# Tuning a minibinder against a PilZ domain protein

On a PilZ domain-containing protein from Nitrospirota, neighbouring beta strands form a largely hydrophobic surface with acidic side chains along its edge. A helical, 71-residue minibinder is modelled lying across this patch.

Target sequence: MAPHPYSRTYHRFPLFYPVIFGGAPFVGEGILANLSLMGCSVMSDREVLCGSDVRVSVLLPNQKPVLSIELGTIKWVQGHEFGVEFLRLPLEARQRLNSMLRIELIHLLKTRSNRNESPELLNRGR

Starting binder: QSLPERMVSMFEKMNDEGFENMLDYMAKGGSSIRRLVRKLLKDEKSRQRLLKKFPKLRDKIKKIREVVMSQ

Backbone model:
């Protein structure tokens, strides 16, 4: 099956932000290791249980609001890292997540375009 | 890939804004993250092996150590 154009927005982007996560019975801290529209992975010293429900808050720089995942499921645990599948985000958070990943995709495409460009294209013609 | 190598690779991939944000978080809070990073950088032999493998991270590793060892 050929990739869909929007399947690239489900690509796991290596994004590294502090994360606070919670579930019964405790709250933990970690570092986001990657992010997509459908999930993320988190590195942490806190033990978690595969199959558990979890809330995840991604702390963004420059006093931006927390990116909130109100409900997710821990799908795998491997050493100090676990994967979360997103089940519910507020509409505002889903819109912000989409915008964040679109920026990352544009940056990725610029990097590939710059690798193939000649100096004349950088002058914007005219 | 070992945990120390994964952590160093993560810092290598951070842009300048992300790295400064993580340093600030570790300096002002994030005690669990500080403990994790401190544990991973405590062993000098392991640290030197990582710097050989990722020499461009020497300055970043120095800054990280300053933050995690000050707490």
């Amino acid at each position: 099956m050929a990739p869909h154009p929007y399947s690239r927005t489900y690509h796991r982007f290596p994004l590294f932000y502090p994360v606070i996560f919670g579930g019964a019975p405790f709250v933990g801290e970690g570092i986001l290791a990657n992010l997509s529209l459908m999930g993320c992975s988190v590195m942490s010293d806190r033990e978690v249980l595969c199959g558990s429900d979890v809330r995840v808050s991604v702390l963004l720089p420059n006093q931006k609001p927390v990116l909130s995942i109100e409900l997710g499921t821990i799908k795998w645990v491997q050493g100090h890292e676990f994967g979360v599948e997103f089940l519910r985000l507020p509409l505002e958070a889903r819109q912000r997540l989409n915008s964040m990943l679109r920026i990352e995709l544009i940056h990725l495409l610029k990097t590939r375009s710059n690798r193939n460009e000649s100096p004349e294209l950088l002058n914007r013609g005219r | 890939q070992s945990l120390p190598e994964r952590m160093v690779s993560m810092f290598e991939k951070m842009n300048d804004e992300g790295f400064e944000n993580m340093l600030d978080y570790m300096a002002k809070g994030g005690s669990s993250i500080r403990r994790l990073v401190r544990k991973l950088l405590k062993d000098e032999k392991s640290r030197q092996r990582l710097l050989k493998k990722f020499p461009k991270l020497r300055d970043k590793i120095k800054k990280i150590r300053e933050v995690v060892m000050s707490q």

Structures and binding changes alike come from a prediction model's assessment of each variant, not from measurement. In each round, a script mutates the working design, meaning the best binder so far.

## Round 1: M7Y + M22F + S32T

Binder Met7 rests on target Met43, and binder Met22 on target Tyr17, Pro18 and Ile31. Binder Ser32 makes a backbone hydrogen bond to target Glu29. What happens when all three grow?

Prediction: The variant is a far poorer predicted binder and cannot be placed confidently. Rigid rings may not fit where flexible methionines do, though no single mutation can be blamed.

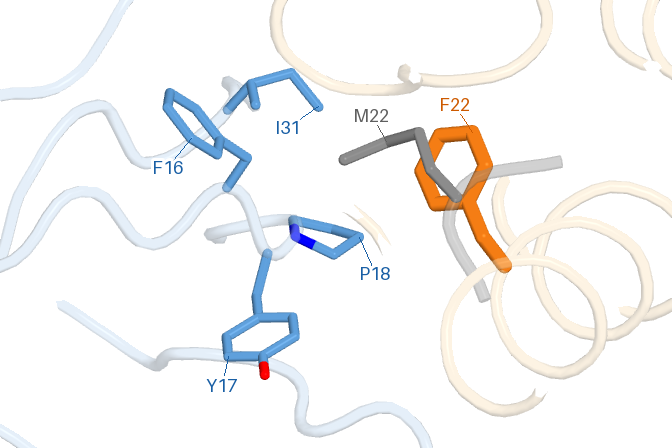
M22F, with the old side chain in gray, the new one in orange, and target Phe16, Tyr17, Pro18 and Ile31 in blue. These views use one predicted model apiece and draw its polar contacts as dashes; the text goes by what most predictions agree on, which may be fewer bonds.

## Round 2: G30R

Gly30, in a binder loop, only grazes target Glu29. How does a long, positive side chain fare here?

Prediction: G30R is predicted to bind far better and joins the working design. Arg30 has no steady partner, but the binder shifts. Its Arg35 gains a salt bridge to target Glu29, while its Leu3 and Ser32 reach target Asp45 and Ile20, respectively. Its Glu17 leaves target Pro61 and Asn62, and its Met22 leaves target Pro18. The benefit seems indirect, perhaps from reshaping a flexible loop.

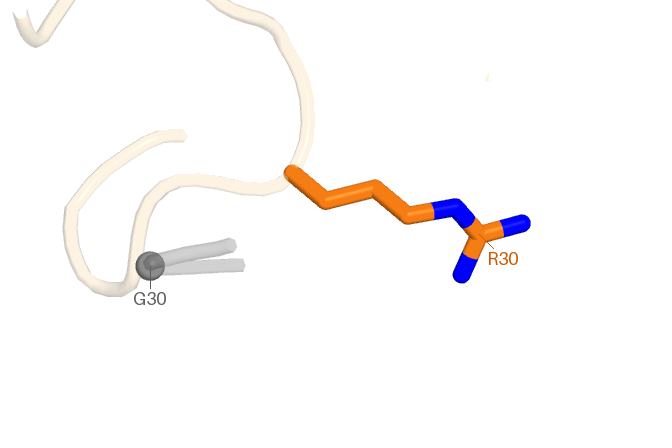
G30R, with the old binder laid onto the new pose.

## Round 3: L3M + D16Y + L36P

Binder Leu3 touches target Met43, Asp45 and His80, and binder Leu36 covers target Gly30, Ile31 and Asp45. Binder Asp16 forms a salt bridge with Arg126, the target's last residue. What does replacing them do?

Prediction: The design is predicted to bind worse. In a different pose, its Met3 keeps only target Met43, its Pro36 only target Ile31, and its Tyr16 finds no lasting contact. The lost charge pair and a proline disturbing the third helix are both plausible causes.

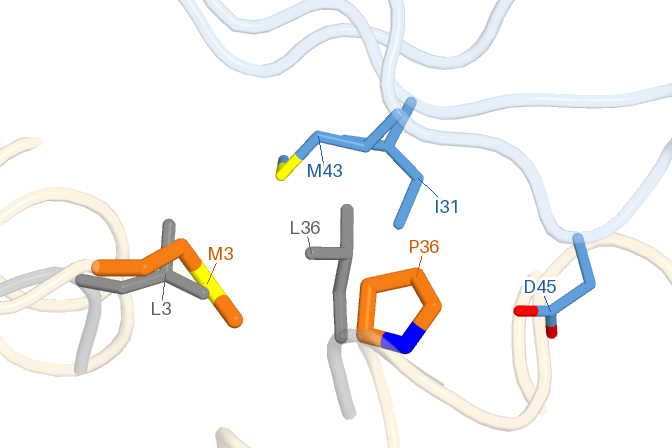
L36P and L3M near target Ile31, Met43 and Asp45, with the old binder laid onto the new pose.

## Round 4: M10F + M14Y + F54E

Binder Met10 sits among target Phe16, Ile31 and Met43. Binder Met14 also touches Phe16, and its backbone hydrogen-bonds to target Arg126, against which binder Phe54 lies. How do two rings and an acid compare?

Prediction: Predicted binding is far worse, and no reliable pose emerges. The rings may crowd target Phe16, while glutamate removes an aromatic surface beside target Arg126.

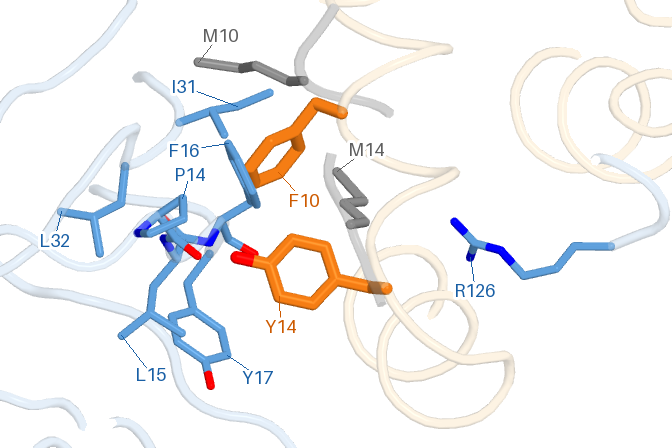
M10F and M14Y overlaid on the earlier pose, near target Phe16, Ile31 and Arg126.

## Round 5: S2L + M14E + F19E

Binder Ser2 brushes target His80, binder Met14 spans target Phe16 and Arg126, and binder Phe19 leans on that arginine. What do a leucine and two glutamates bring?

Prediction: They yield a much poorer predicted binder with no dependable placement. Acids near an arginine might seem attractive, but they probably cannot replace the packing of large nonpolar side chains.

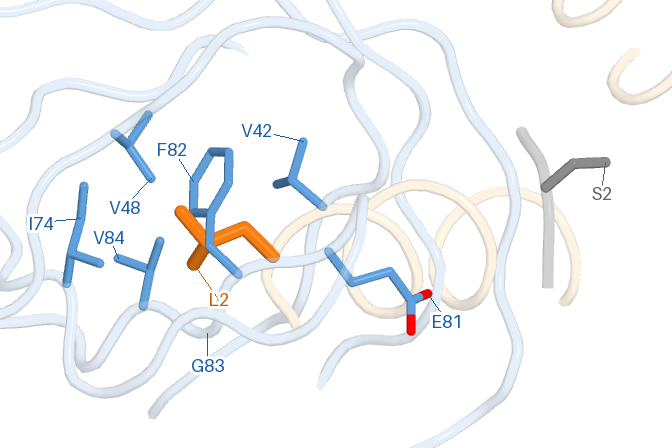
S2L overlaid on the earlier pose, with target residues including Glu81, Phe82 and Gly83.

## Round 6: N15S + R35H + K53P

Binder Asn15 makes a backbone hydrogen bond to target Arg126. Binder Arg35 pairs with target Glu29 and Asp45, despite the like charge of target Arg46 nearby. Binder Lys53 has no regular partner. What follows when they change?

Prediction: This variant is predicted to bind far worse. The binder shifts, and none of the new residues holds a contact. Histidine, shorter than arginine and mostly neutral, probably cannot bridge the two acids, although the other mutations may contribute.

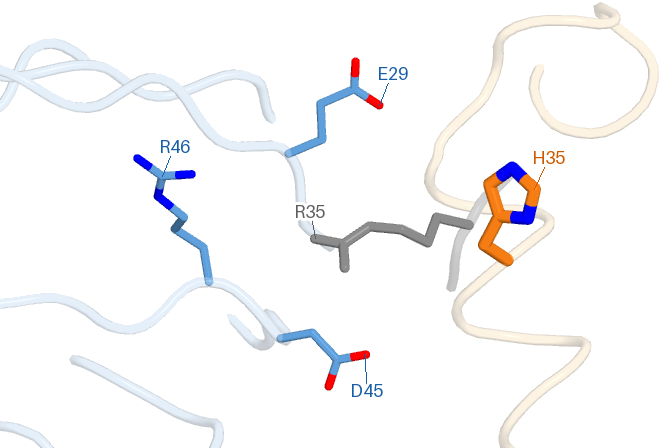
R35H with target Glu29, Asp45 and Arg46.

## Round 7: D16S + L36E + K53R

Binder Asp16 pairs with target Arg126, binder Leu36 lies over target Gly30, Ile31 and Asp45, and binder Lys53 makes no steady contact. How does redistributing charge play out?

Prediction: The result is a far poorer predicted binder whose position is uncertain. Serine gives up a charge pair, and the new glutamate may be repelled by target Glu29 and Asp45.

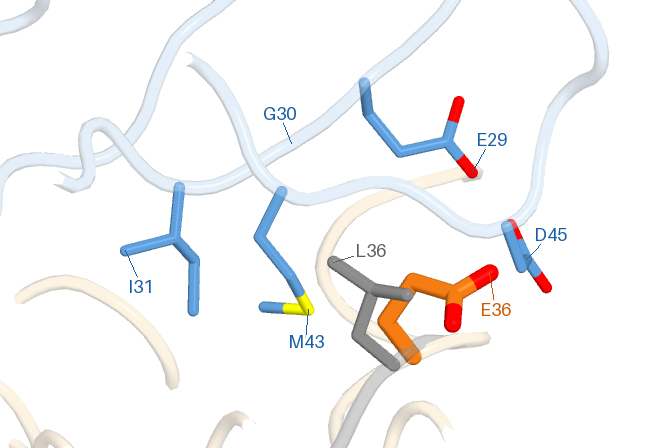
L36E overlaid on the earlier pose, near target Glu29, Gly30, Ile31 and Asp45.

## Round 8: S9E + K28N + S32T

The binder's helical Ser9 and Lys28 have no consistent target contacts, while its loop residue Ser32 touches target Ile20. Do these mutations matter?

Prediction: The variant is predicted to bind better, and all three enter the working design. Binder Thr32 reaches target Leu59 as well as Ile20. Binder Phe11 gains a backbone hydrogen bond to target Arg126, while binder Leu36 leaves target Ile31. Threonine's extra methyl plausibly suits this nonpolar spot, but it is not tested alone, and it also appears in the losing combination of round 1.

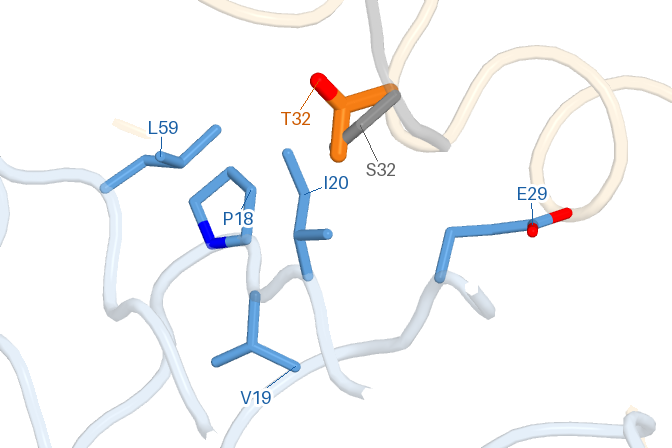
S32T with target Pro18, Val19, Ile20, Glu29 and Leu59.

## Round 9: Q1M + N15D + F54Y

Binder Gln1 skims target His80, binder Asn15 lightly touches target Glu104 and Arg126, and binder Phe54 rests on that arginine. What comes of similarly sized replacements?

Prediction: Binding is predicted to be far worse. No new residue keeps a contact, the pose shifts, and binder Phe11 and Met14 lose their backbone hydrogen bonds to target Arg126. The added charge or hydroxyl may disturb the fit around the target's tail.

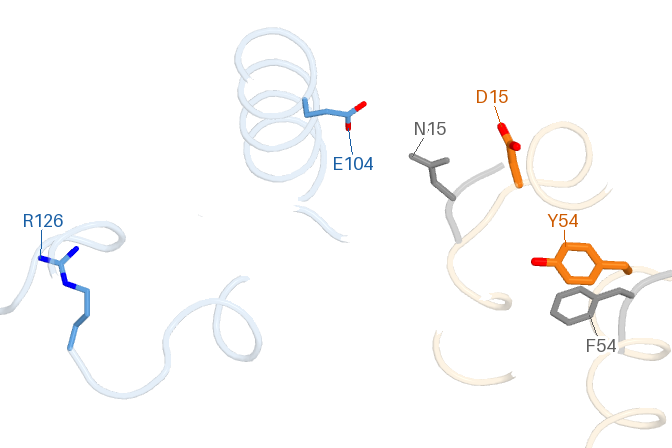
F54Y and N15D with target Glu104 and Arg126.

## Round 10: N21I

Asn21, on the binder's second helix, lies against target Pro61. How does a hydrophobic side chain do beside that ring?

Prediction: N21I is a far poorer predicted binder. Ile21 still touches the proline, but the binder moves, parting its Met7 from target Met43 and breaking the backbone bonds from its Phe11 and Met14 to target Arg126. The local contact does not explain this, though the branched side chain might nudge the helix.

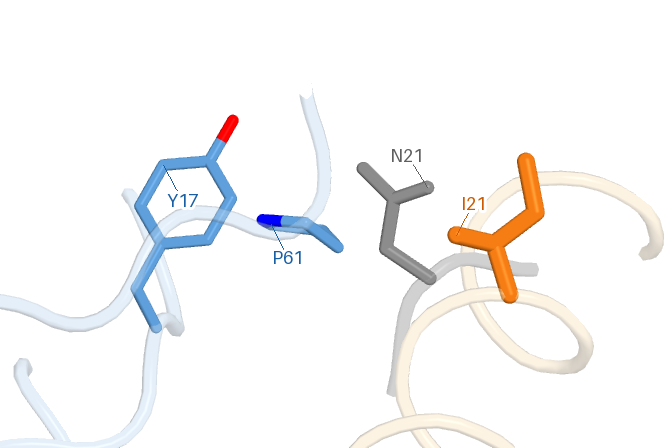
N21I with target Tyr17 and Pro61.

## Round 11: D16E

Binder Asp16 forms a salt bridge with target Arg126. What if the same charge sits one carbon farther out?

Prediction: The design is predicted to bind much worse. Its Glu16 has no stable partner, the pose shifts, and the same two backbone bonds to target Arg126 disappear. This salt bridge seems to depend on reach as well as charge.

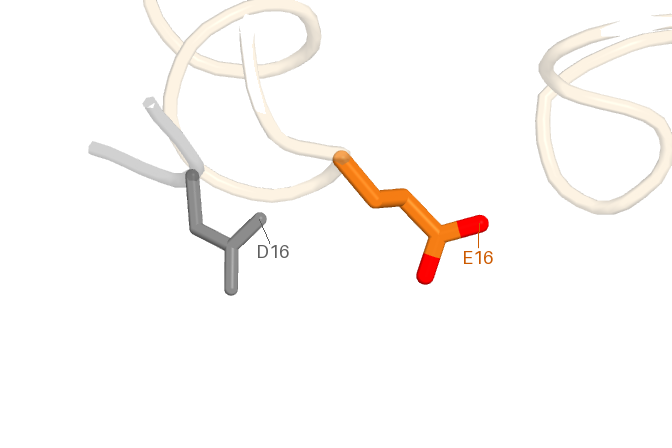
D16E, with the old binder laid onto the new pose.

## Round 12: K13F + M14F + F54K

Binder Lys13 and Met14 touch target Phe16, and binder Met14 and Phe54 contact target Arg126. What do two phenylalanines and a lysine do here?

Prediction: They make a far poorer predicted binder, without a convincing pose. The rings may be too bulky beside target Phe16, and the lysine may repel target Arg126.

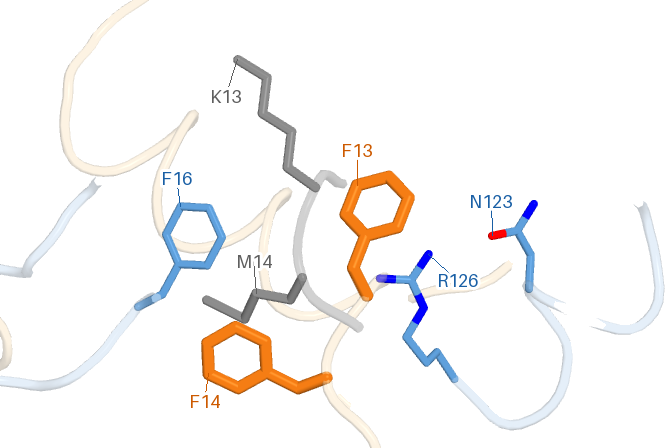
M14F and K13F overlaid on the earlier pose, with target Phe16, Asn123 and Arg126.

## Round 13: F54W

Phe54, in a binder loop, lies against target Arg126. How does a larger ring compare?

Prediction: F54W is predicted to bind worse. The tryptophan makes no sustained contact, and target Arg126 loses its bonds to binder Phe11, Met14 and Asp16. The extra bulk likely disrupts the cradle these residues form around the arginine.

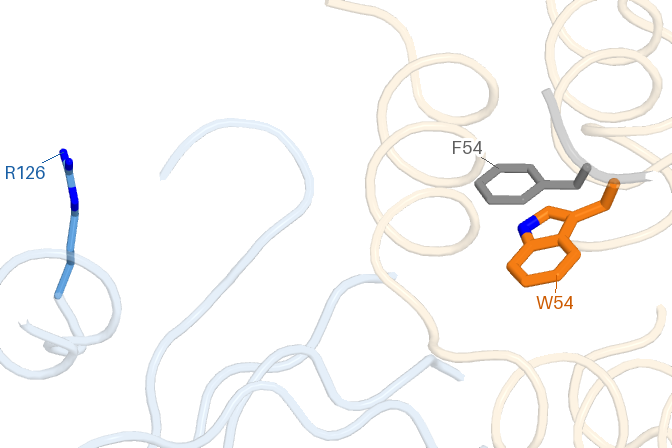
F54W with target Arg126.

## Round 14: F11W + F19M + T32S

Binder Phe11 meets target Arg126 through its backbone, binder Phe19 presses against the same residue, and binder Thr32 touches target Ile20 and Leu59. What does resizing them do?

Prediction: Predicted binding becomes far worse, and the model cannot settle on a pose. Serine gives back the methyl added in round 8, and replacing both phenylalanines may upset the binder's own packing.

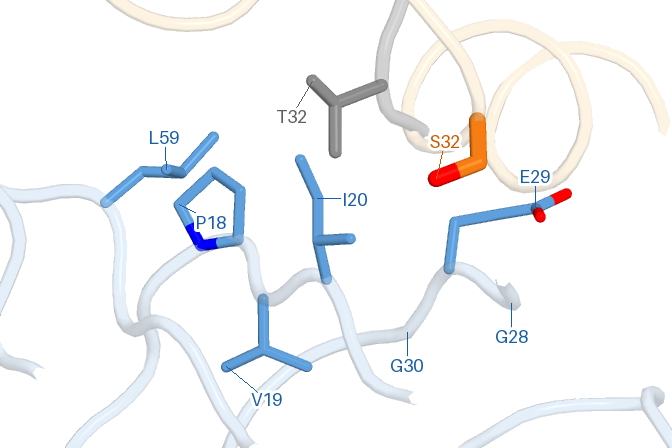
T32S overlaid on the earlier pose, near target Pro18, Ile20, Glu29 and Leu59.

## Round 15: D16R + M22F + R35K

Binder Asp16 pairs with target Arg126, binder Met22 touches target Tyr17, and binder Arg35 bridges target Glu29 and Asp45. How does this trio of mutations fare?

Prediction: The variant is a much poorer predicted binder, with no trustworthy pose. D16R could turn attraction to target Arg126 into repulsion. M22F again accompanies a loss, though its share is unknown.

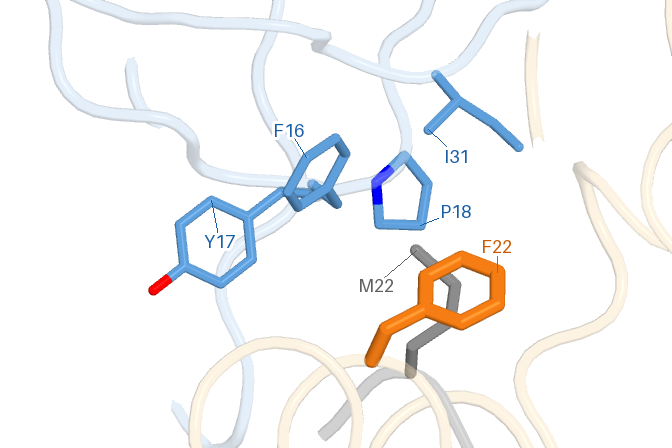
M22F with target Phe16, Tyr17, Pro18 and Ile31.

## Round 16: R6K

Arg6, on the binder's first helix, forms a salt bridge with target Glu81. Does the type of positive side chain matter?

Prediction: R6K is predicted to bind about as well, so the working design keeps arginine. Binder Lys6 preserves the bridge and also touches target Met43 and His80. Binder Tyr25 adds a hydrogen bond to the backbone of target Leu59, and binder Leu36 regains target Ile31. Either side chain apparently supplies the useful charge.

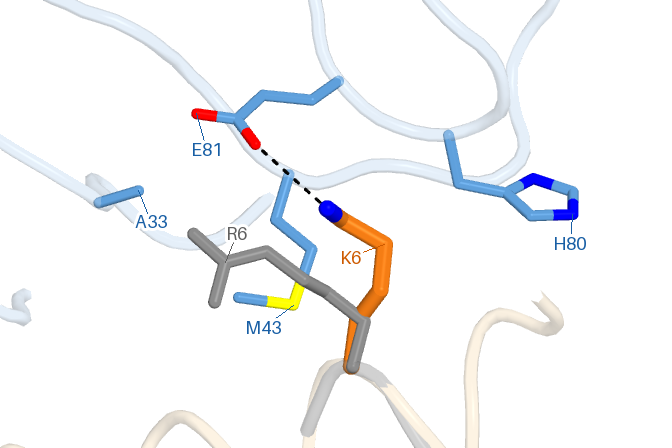
R6K with target Ala33, Met43, His80 and Glu81.

## Round 17: M10V + M22F + F54D

Binder Met10 nestles among target Phe16, Ile31, Ala33 and Met43. Binder Met22 touches target Tyr17, and binder Phe54 meets target Arg126. What happens with valine, phenylalanine and aspartate in their places?

Prediction: The design is predicted to bind far worse, and its placement is unresolved. Valine may be too short to fill methionine's space, and either accompanying mutation could add to the loss.

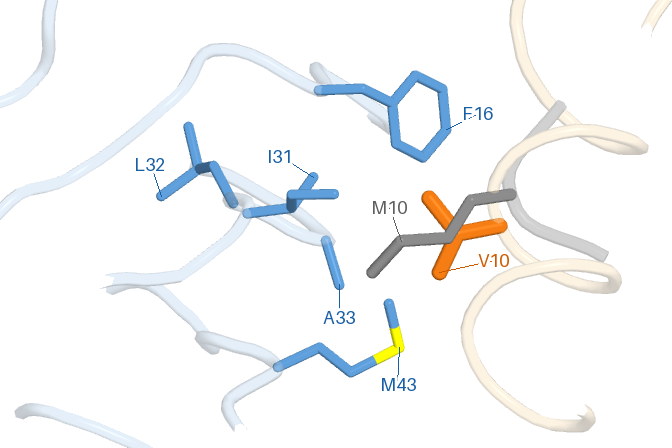
M10V with target Phe16, Ile31, Leu32, Ala33 and Met43.

## The final design: S9E + K28N + G30R + S32T

The best design overall is the one from round 8. It is predicted to bind far better than the start, with a confidently modelled interface.

Final binder: QSLPERMVEMFEKMNDEGFENMLDYMANGRSTIRRLVRKLLKDEKSRQRLLKKFPKLRDKIKKIREVVMSQ

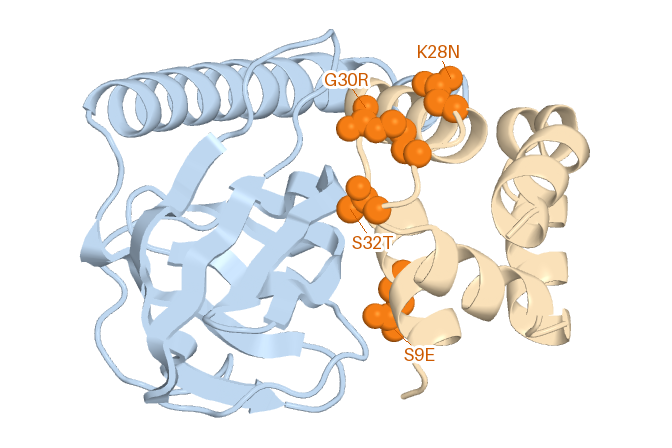
The final complex, with the target in pale blue, the binder in pale orange and side chains that differ from the start as orange spheres.

## What this target wants

Over the target's strands, the predictions favor closely fitting nonpolar surfaces: the binder's flexible Met7, Met10, Met14 and Met22, supported by its Leu3, Tyr25, Ile33 and Leu36. Arginine is favored over glycine at binder position 30, apparently indirectly, and threonine may help at 32.

At the edge, they favor positive charges: arginine or lysine at binder position 6 for target Glu81, binder Arg35 for target Glu29 and Asp45, and binder Lys39 for that same aspartate. Around target Arg126, they favor the binder's short, acidic Asp16, its Phe19 and Phe54 rings, and backbone hydrogen bonds from its Phe11 and Met14.

The clearest mutations to avoid are D16E, N21I and F54W, each predicted to weaken binding alone. With less certainty, since they come in groups, the predictions also disfavor swapping the interface methionines for rings, replacing binder Arg35, and putting proline or glutamate at binder position 36.